The target was a DUF6795 domain-containing protein from Rheinheimera.

Target sequence: MFSWFKKYDVHLSPAVQGQVLLNGQPLVGAVVSRELNYDKEFVDKTTTDAKGHFSFTEKNIRSRKPGSLWEMRTRQVIVVHHNQQPYLLWYLTTSSIKPQQAVVQRLAALNCDLKDEEQDQVFANVETPHFPHGVVSICRWPD

Starting nanobody, numbered sequentially along the chain: EVQLVESGGGLVQAGGSLRLSCVASGIDISEALLAWYRQPPGNERDWVATITLGTTFYADSVKGRFTVSRDNAKNTLYLQMNSLEPEDTATYYCWDLRNRIWGQGTLVTVSS

Structure prediction before any mutation:
Amino acid sequence: MFSWFKKYDVHLSPAVQGQVLLNGQPLVGAVVSRELNYDKEFVDKTTTDAKGHFSFTEKNIRSRKPGSLWEMRTRQVIVVHHNQQPYLLWYLTTSSIKPQQAVVQRLAALNCDLKDEEQDQVFANVETPHFPHGVVSICRWPD
Amino acid sequence: EVQLVESGGGLVQAGGSLRLSCVASGIDISEALLAWYRQPPGNERDWVATITLGTTFYADSVKGRFTVSRDNAKNTLYLQMNSLEPEDTATYYCWDLRNRIWGQGTLVTVSS
Repeated sequence: MFSWFKKYDVHLSPAVQGQVLLNGQPLVGAVVSRELNYDKEFVDKTTTDAKGHFSFTEKNIRSRKPGSLWEMRTRQVIVVHHNQQPYLLWYLTTSSIKPQQAVVQRLAALNCDLKDEEQDQVFANVETPHFPHGVVSICRWPD
Repeated sequence: EVQLVESGGGLVQAGGSLRLSCVASGIDISEALLAWYRQPPGNERDWVATITLGTTFYADSVKGRFTVSRDNAKNTLYLQMNSLEPEDTATYYCWDLRNRIWGQGTLVTVSS
């Protein structure tokens, strides 16, 4: 009976720290948008500074959807437009409602150059090893 | 396999309207990140509009005249083009940002 009214803490996105370059030079004043979708759509925007840096704060919500019969997923999308053209900085779908270590680490260093092509990038999921993270992004994480 | 198929192009007089369609298969249009591009004859492909999960974006040259929408039941993206000008003459393509897939294009010719 009480589970019908229970709300859960749902982690939609960790804090984001990133940089946008164009051919190695900071892209200044570009609008970066973040869209987070779980039970509804949340959109926020920021602009790149003089060194091409941008950030978003962590986003968490309260939701009854985890207690429902339907499996829910969070979609995380980060896009920048330059010369009125879209560049996909981050696309991830996850069924986790908690912070995930590899996602937190990658979004803390979202470093992108608009000269780079989009790639499917796969990285280990420490919390759920059978389901690796699949991210679509122009950004790079050197190792 | 993901495919995008554009249609609805044709010859139209300046000031007229057309609606282009992009029918998707292999993806769910309601969750897709899609864009319209156009390629004028002899020129590079130009961005027209983007539709994301909850936001639409338009090039300055088409803002107020073109509208992007989707029909989830038909798995179709639309581009409604009003107040067409000869400069809108181009082959129009839809693009899936996530899967990096182009459609084959549909030609729009706007006569003076």

Every structure and outcome described here was computed by a predictive model, and no binding was measured.

The first variant combined Y58->F in CDR2 with R98->I in CDR3, and predicted affinity increased. Binder position 58 made no steady contact with either side chain. At 98, isoleucine packed against the target's Y91 as arginine had, so a compact hydrocarbon may have suited that ring, although the contacts did not reveal which substitution helped. This variant became the template, the design on which further changes were made.

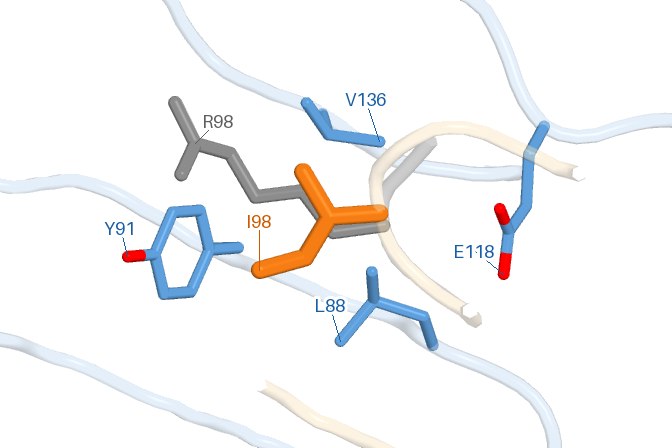
R98->I beside target L88, Y91, E118 and V136, with the old side chain gray, the new one orange and target residues blue. Dashes in these pictures mark polar contacts in a single prediction; the text follows the consensus of the predictions, so the two can differ.

Pairing E31->G in CDR1 with G54->Y in CDR2 left predicted affinity essentially unchanged. The tyrosine kept the backbone hydrogen bond to target E35, packed against E35, N37, E41 and V43, and hydrogen-bonded to N37. Glycine, however, gave up the salt bridges from binder E31 to target R73 and R75. Gain and loss may have cancelled, and the template stayed as it was.

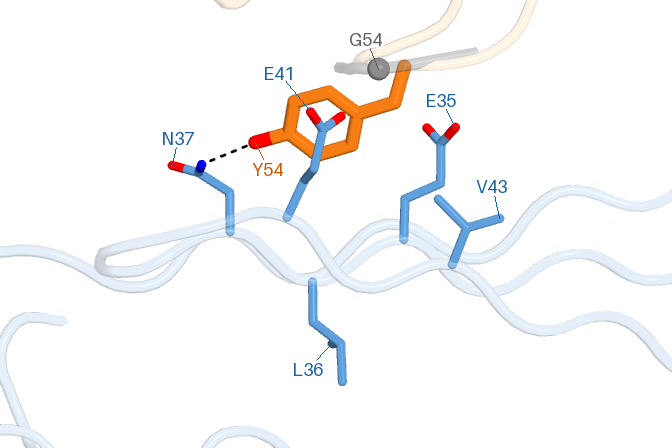
G54->Y with target E35, N37, E41 and V43.

G54->Y together with L33->V in CDR1 was predicted to strengthen binding. Y54 made the same contacts, this time with the binder's E31 still present. The shorter valine kept target Y91 but no longer reached V77. The likeliest source of the gain was the tyrosine, whose ring could cover strand surface that glycine left bare. Both substitutions entered the template.

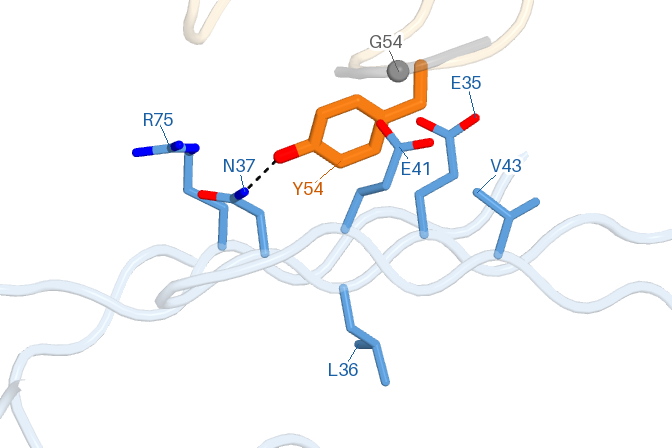
G54->Y among target E35, N37, E41, V43 and R75.

L97->F with I98->E, both in CDR3, was predicted to be severely damaging. In the template, L97 lay against target P86 and I98 against Y91, but the variant could not be placed reliably on the target. A carboxylate beside this largely nonpolar patch was a plausible cause, though the phenylalanine could also have contributed. Neither was kept.

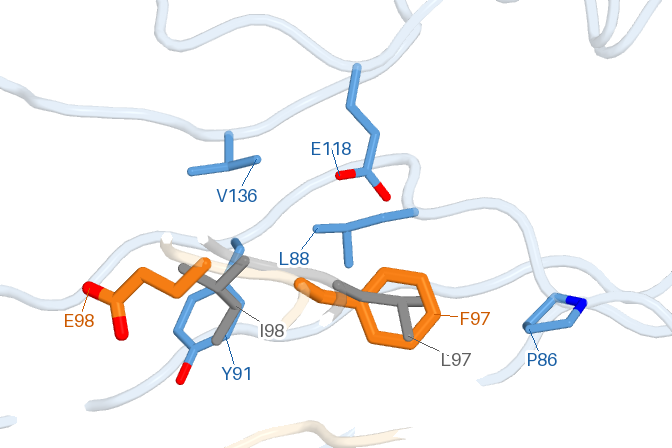
L97->F and I98->E near target P86, L88 and Y91.

With E31->Y and L53->Y, predicted affinity decreased sharply. No dependable binding geometry emerged. Tyrosine at binder position 31 could not supply the charge that had paired with target R73 and R75, and a ring at 53 may have been too bulky where leucine had fitted against R75 and V77. The pair was dropped.

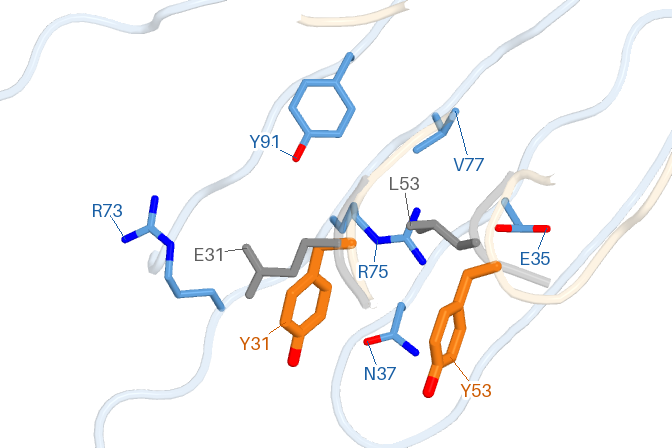
L53->Y and E31->Y near target E35, R73, R75, V77 and Y91.

The variant carrying T50->L and L97->K was expected to be a much weaker binder. Its position on the target was uncertain. Leucine lacked the hydroxyl with which the binder's T50 could hydrogen-bond to target H81, while lysine brought a charge to the nonpolar contact with P86. Either might have been responsible, and the template was retained.

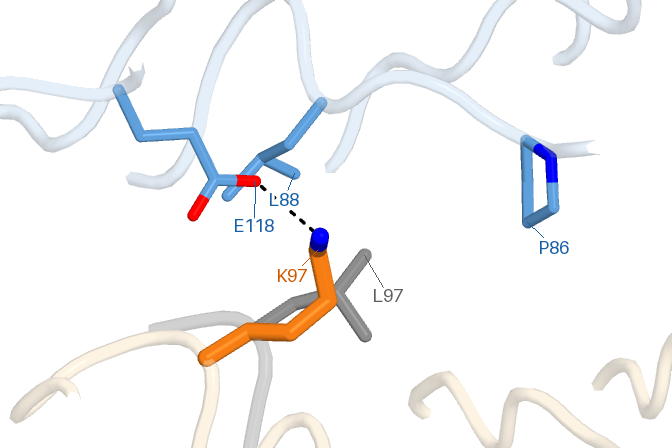
L97->K near target P86, L88 and E118.

L97->Y with R100->I was predicted to be advantageous. Where leucine had rested on target P86, tyrosine packed against L88 and hydrogen-bonded to the P86 backbone. Isoleucine surrendered the arginine's salt bridge to target D120 and its hydrogen bond to the E118 backbone, and packed against E118 and Q119. Nearby, binder T50 shifted from target H81 to P86. Close packing apparently made up for the lost charge pair, and both substitutions were carried forward.

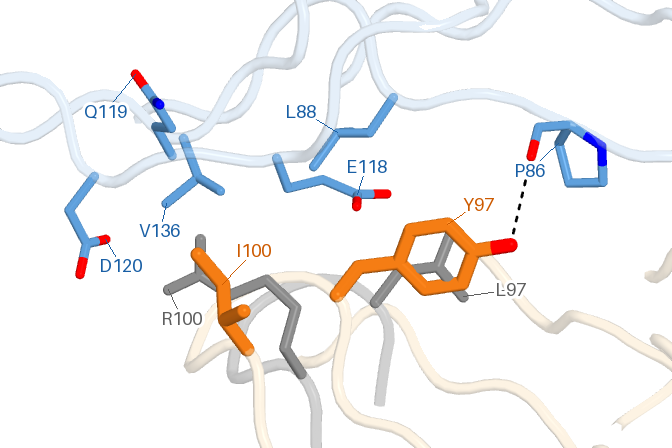
R100->I and L97->Y with target P86, L88, E118, Q119 and D120.

On its own, I98->L was predicted to weaken binding greatly. Isoleucine had packed against target Y91, whereas its isomer yielded no convincing complex. Hydrophobicity alone was evidently not enough. Side-chain shape may have mattered, but arginine had also been accommodated here, and the contacts did not explain so large an effect. I98 stayed.

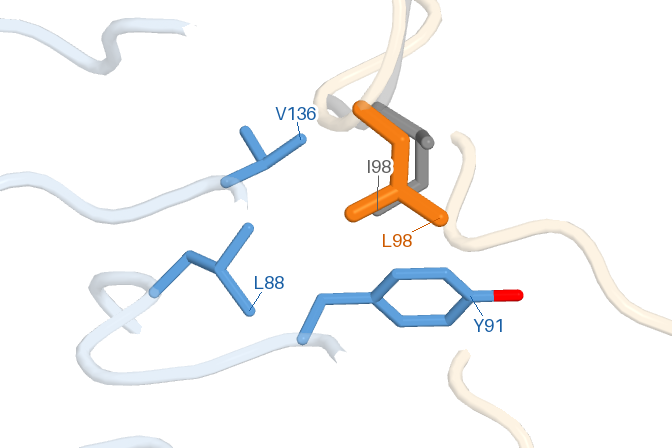
I98->L overlaid on the template's pose, near target L88, Y91 and V136.

Predicted affinity fell steeply with E31->Q and I98->E. The model found no reliable arrangement for the complex. Glutamine preserved the size of binder E31 but removed the charge facing target R73 and R75, and glutamate replaced the hydrocarbon on Y91. Since even glycine at 31 had allowed a complex in an earlier variant, suspicion fell more on position 98. Both were discarded.

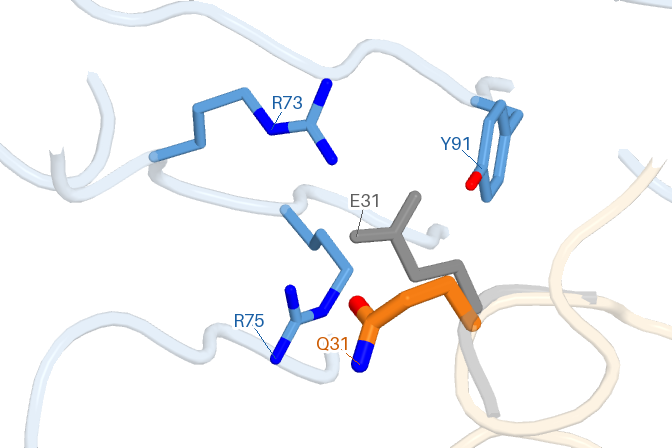
E31->Q overlaid on the template's pose, near target R73, R75 and Y91.

The single substitution T52->R in CDR2 was predicted to be highly damaging. Threonine had hydrogen-bonded to target E35. Arginine might seem a natural partner for that glutamate, yet the variant had no well-defined binding mode. The site probably needed a short hydrogen-bonding group and lacked room for a long one, so T52 remained.

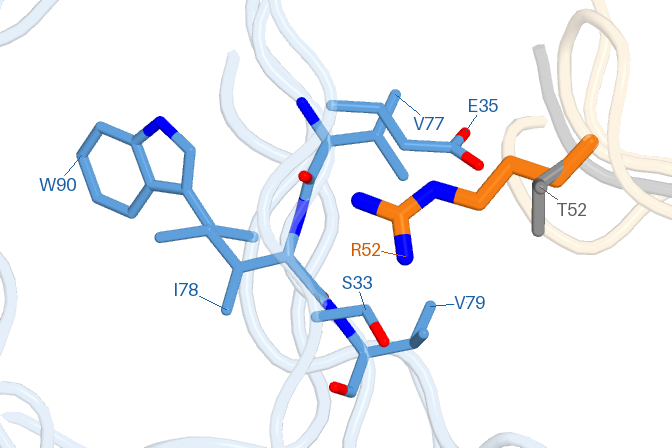
T52->R overlaid on the template's pose, near target S33, E35, V77 and V79.

L53->I combined with F58->Y was expected to give a far weaker binder. No trustworthy complex was obtained. Binder L53 had packed against target E35, R75 and V77 while its backbone bonded to E35, and branching closer to the backbone may have disturbed that fit. F58 only grazed target Q84, and tyrosine had been accommodated there at the start, making position 53 the likelier cause. The template was unchanged.

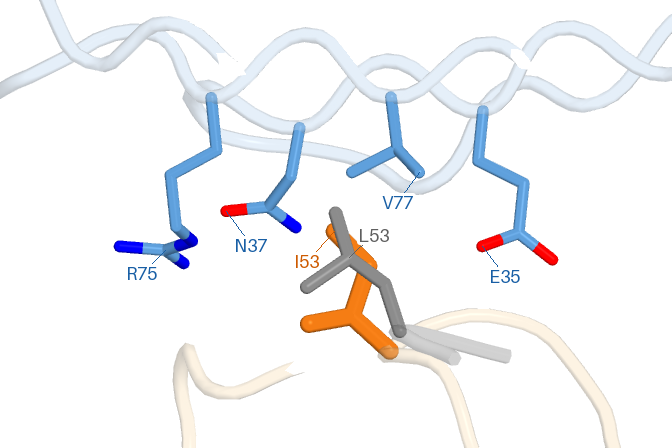
L53->I overlaid on the template's pose, near target E35, N37, R75 and V77.

F57->L alone brought a large decrease in predicted affinity. The binder's phenylalanine had packed against target H81 and P86, and without it the placement became uncertain. Histidine and proline rings both pack well on a flat aromatic face, which leucine presumably could not imitate. F57 was kept.

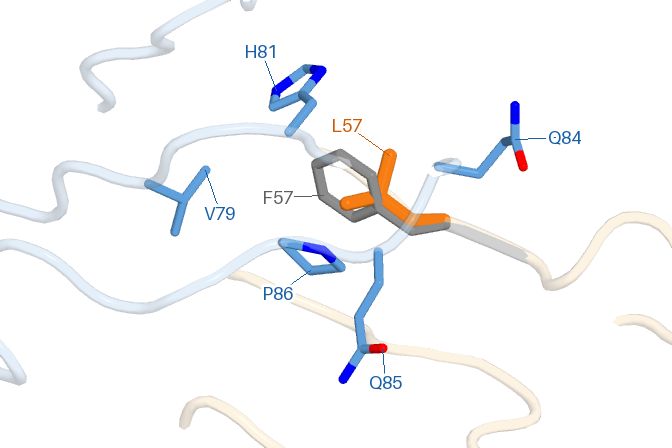
F57->L overlaid on the template's pose, near target V79, H81 and P86.

V33->L, a return to the starting residue, was predicted to strengthen binding. Valine had touched only target Y91, while leucine also reached V77 and L88. The longer side chain seemed to fill this hydrophobic patch better, outweighing the loss of hydrogen bonds from binder E31 to target Y91 and from binder Y97 to target P86. This also suggested that Y54 had driven the earlier gain when paired with valine. L33 joined the template.

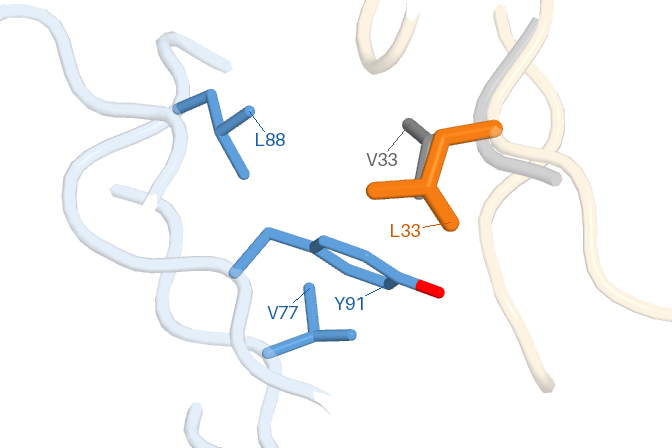
V33->L with target V77, L88 and Y91.

Y97->I with I100->N was predicted to weaken binding substantially. Isoleucine at 97 still packed against target L88, though with a smaller side chain. Asparagine at 100 kept target E118 but lost Q119 and V136, which I100 had reached in the template. Reduced nonpolar packing was a reasonable explanation, but the substitutions were not tested separately. Neither was adopted.

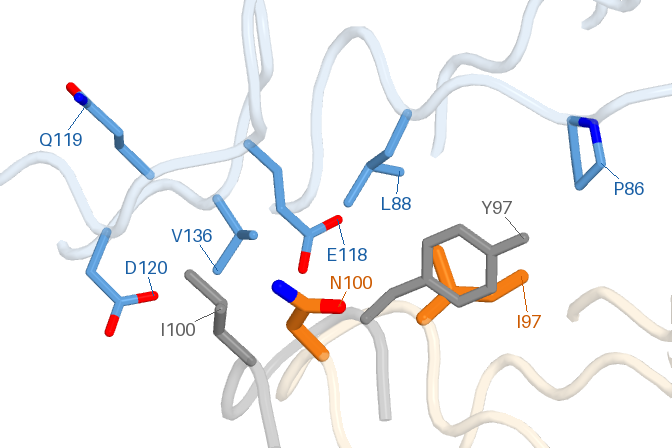
Y97->I and I100->N with target L88, E118, Q119 and V136.

For L33->W with L53->R, predicted affinity decreased drastically. The variant could not be positioned with confidence. Tryptophan may have overfilled the space among target V77, L88 and Y91, and arginine put a positive charge where leucine had packed against target R75. Both leucines stayed in the template.

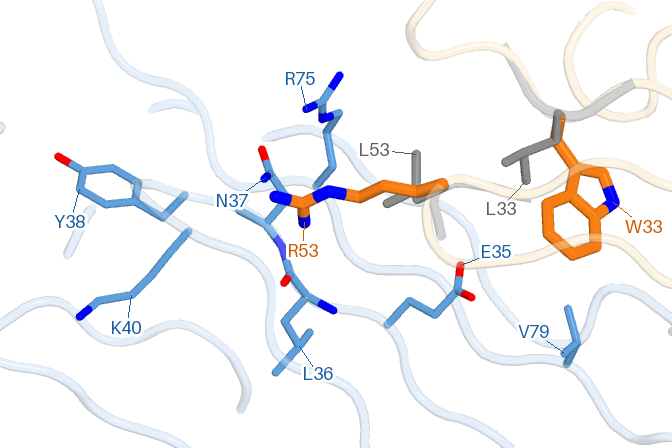
L33->W and L53->R overlaid on the template's pose, near target E35, N37, R75 and V79.

The combination of S30->A and Y54->W was expected to be a weaker binder. Binder position 30 had no lasting contact before or after. Tryptophan still packed against target E35, N37 and E41, but lost V43 and the hydrogen bond to N37. The larger ring thus appeared to be a poorer match than tyrosine, and the variant was set aside.

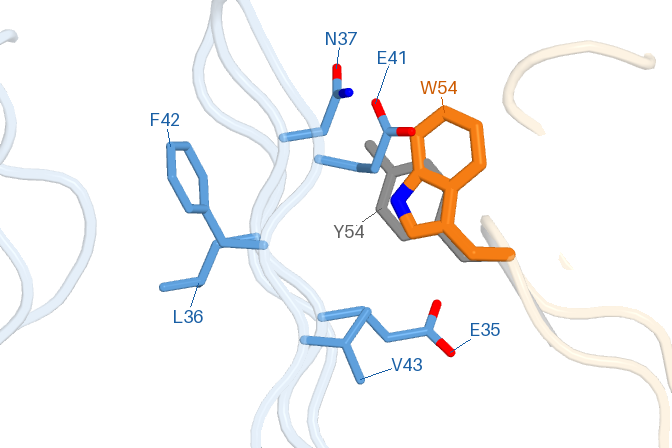
Y54->W with target E35, N37, E41 and V43.

The best design overall was the template produced by V33->L. It differed from the start by G54->Y, Y58->F, L97->Y, R98->I and R100->I, had a confidently modelled interface, and was expected to be a much stronger binder.

Final sequence: EVQLVESGGGLVQAGGSLRLSCVASGIDISEALLAWYRQPPGNERDWVATITLYTTFFADSVKGRFTVSRDNAKNTLYLQMNSLEPEDTATYYCWDYINIIWGQGTLVTVSS

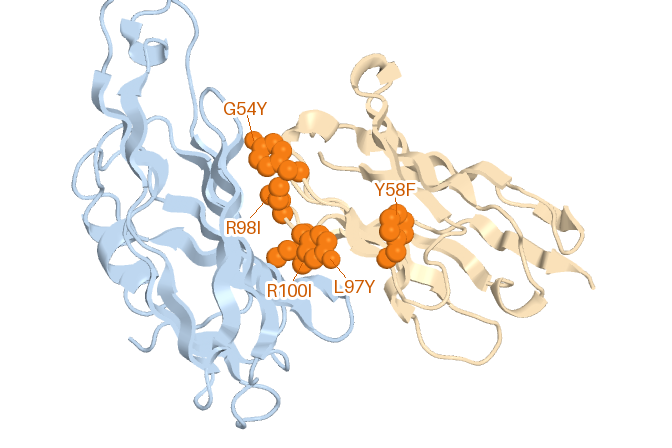
The whole final complex, with the target pale blue, the binder pale orange and side chains that differ from the start as orange spheres.

Against this target, the predictions favored closely fitted nonpolar side chains on the strand surface: binder L33 on target V77, L88 and Y91, Y97 on L88, and I98 on Y91. At the neighboring target residues E118, Q119 and V136, the best design used isoleucine at position 100, despite the acidic surroundings. An aromatic ring at binder position 57 was preferred against target H81 and P86, with binder W47 and T50 also resting on P86.

Around target E35, the predictions favored small hydrogen-bonding residues, as in binder T52 and T55, along with leucine at 53 and a tyrosine at 54 that reached target N37 and V43. An acidic residue at binder position 31 complemented target R75.

The substitutions most clearly to avoid were T52->R, F57->L and I98->L, each predicted to be severely damaging by itself, and valine at 33 was less favorable than leucine. Evidence from paired substitutions, which was less certain, also argued against charges at 97, glutamate at 98, asparagine at 100, tryptophan at 33 or 54, and replacing E31 or L53.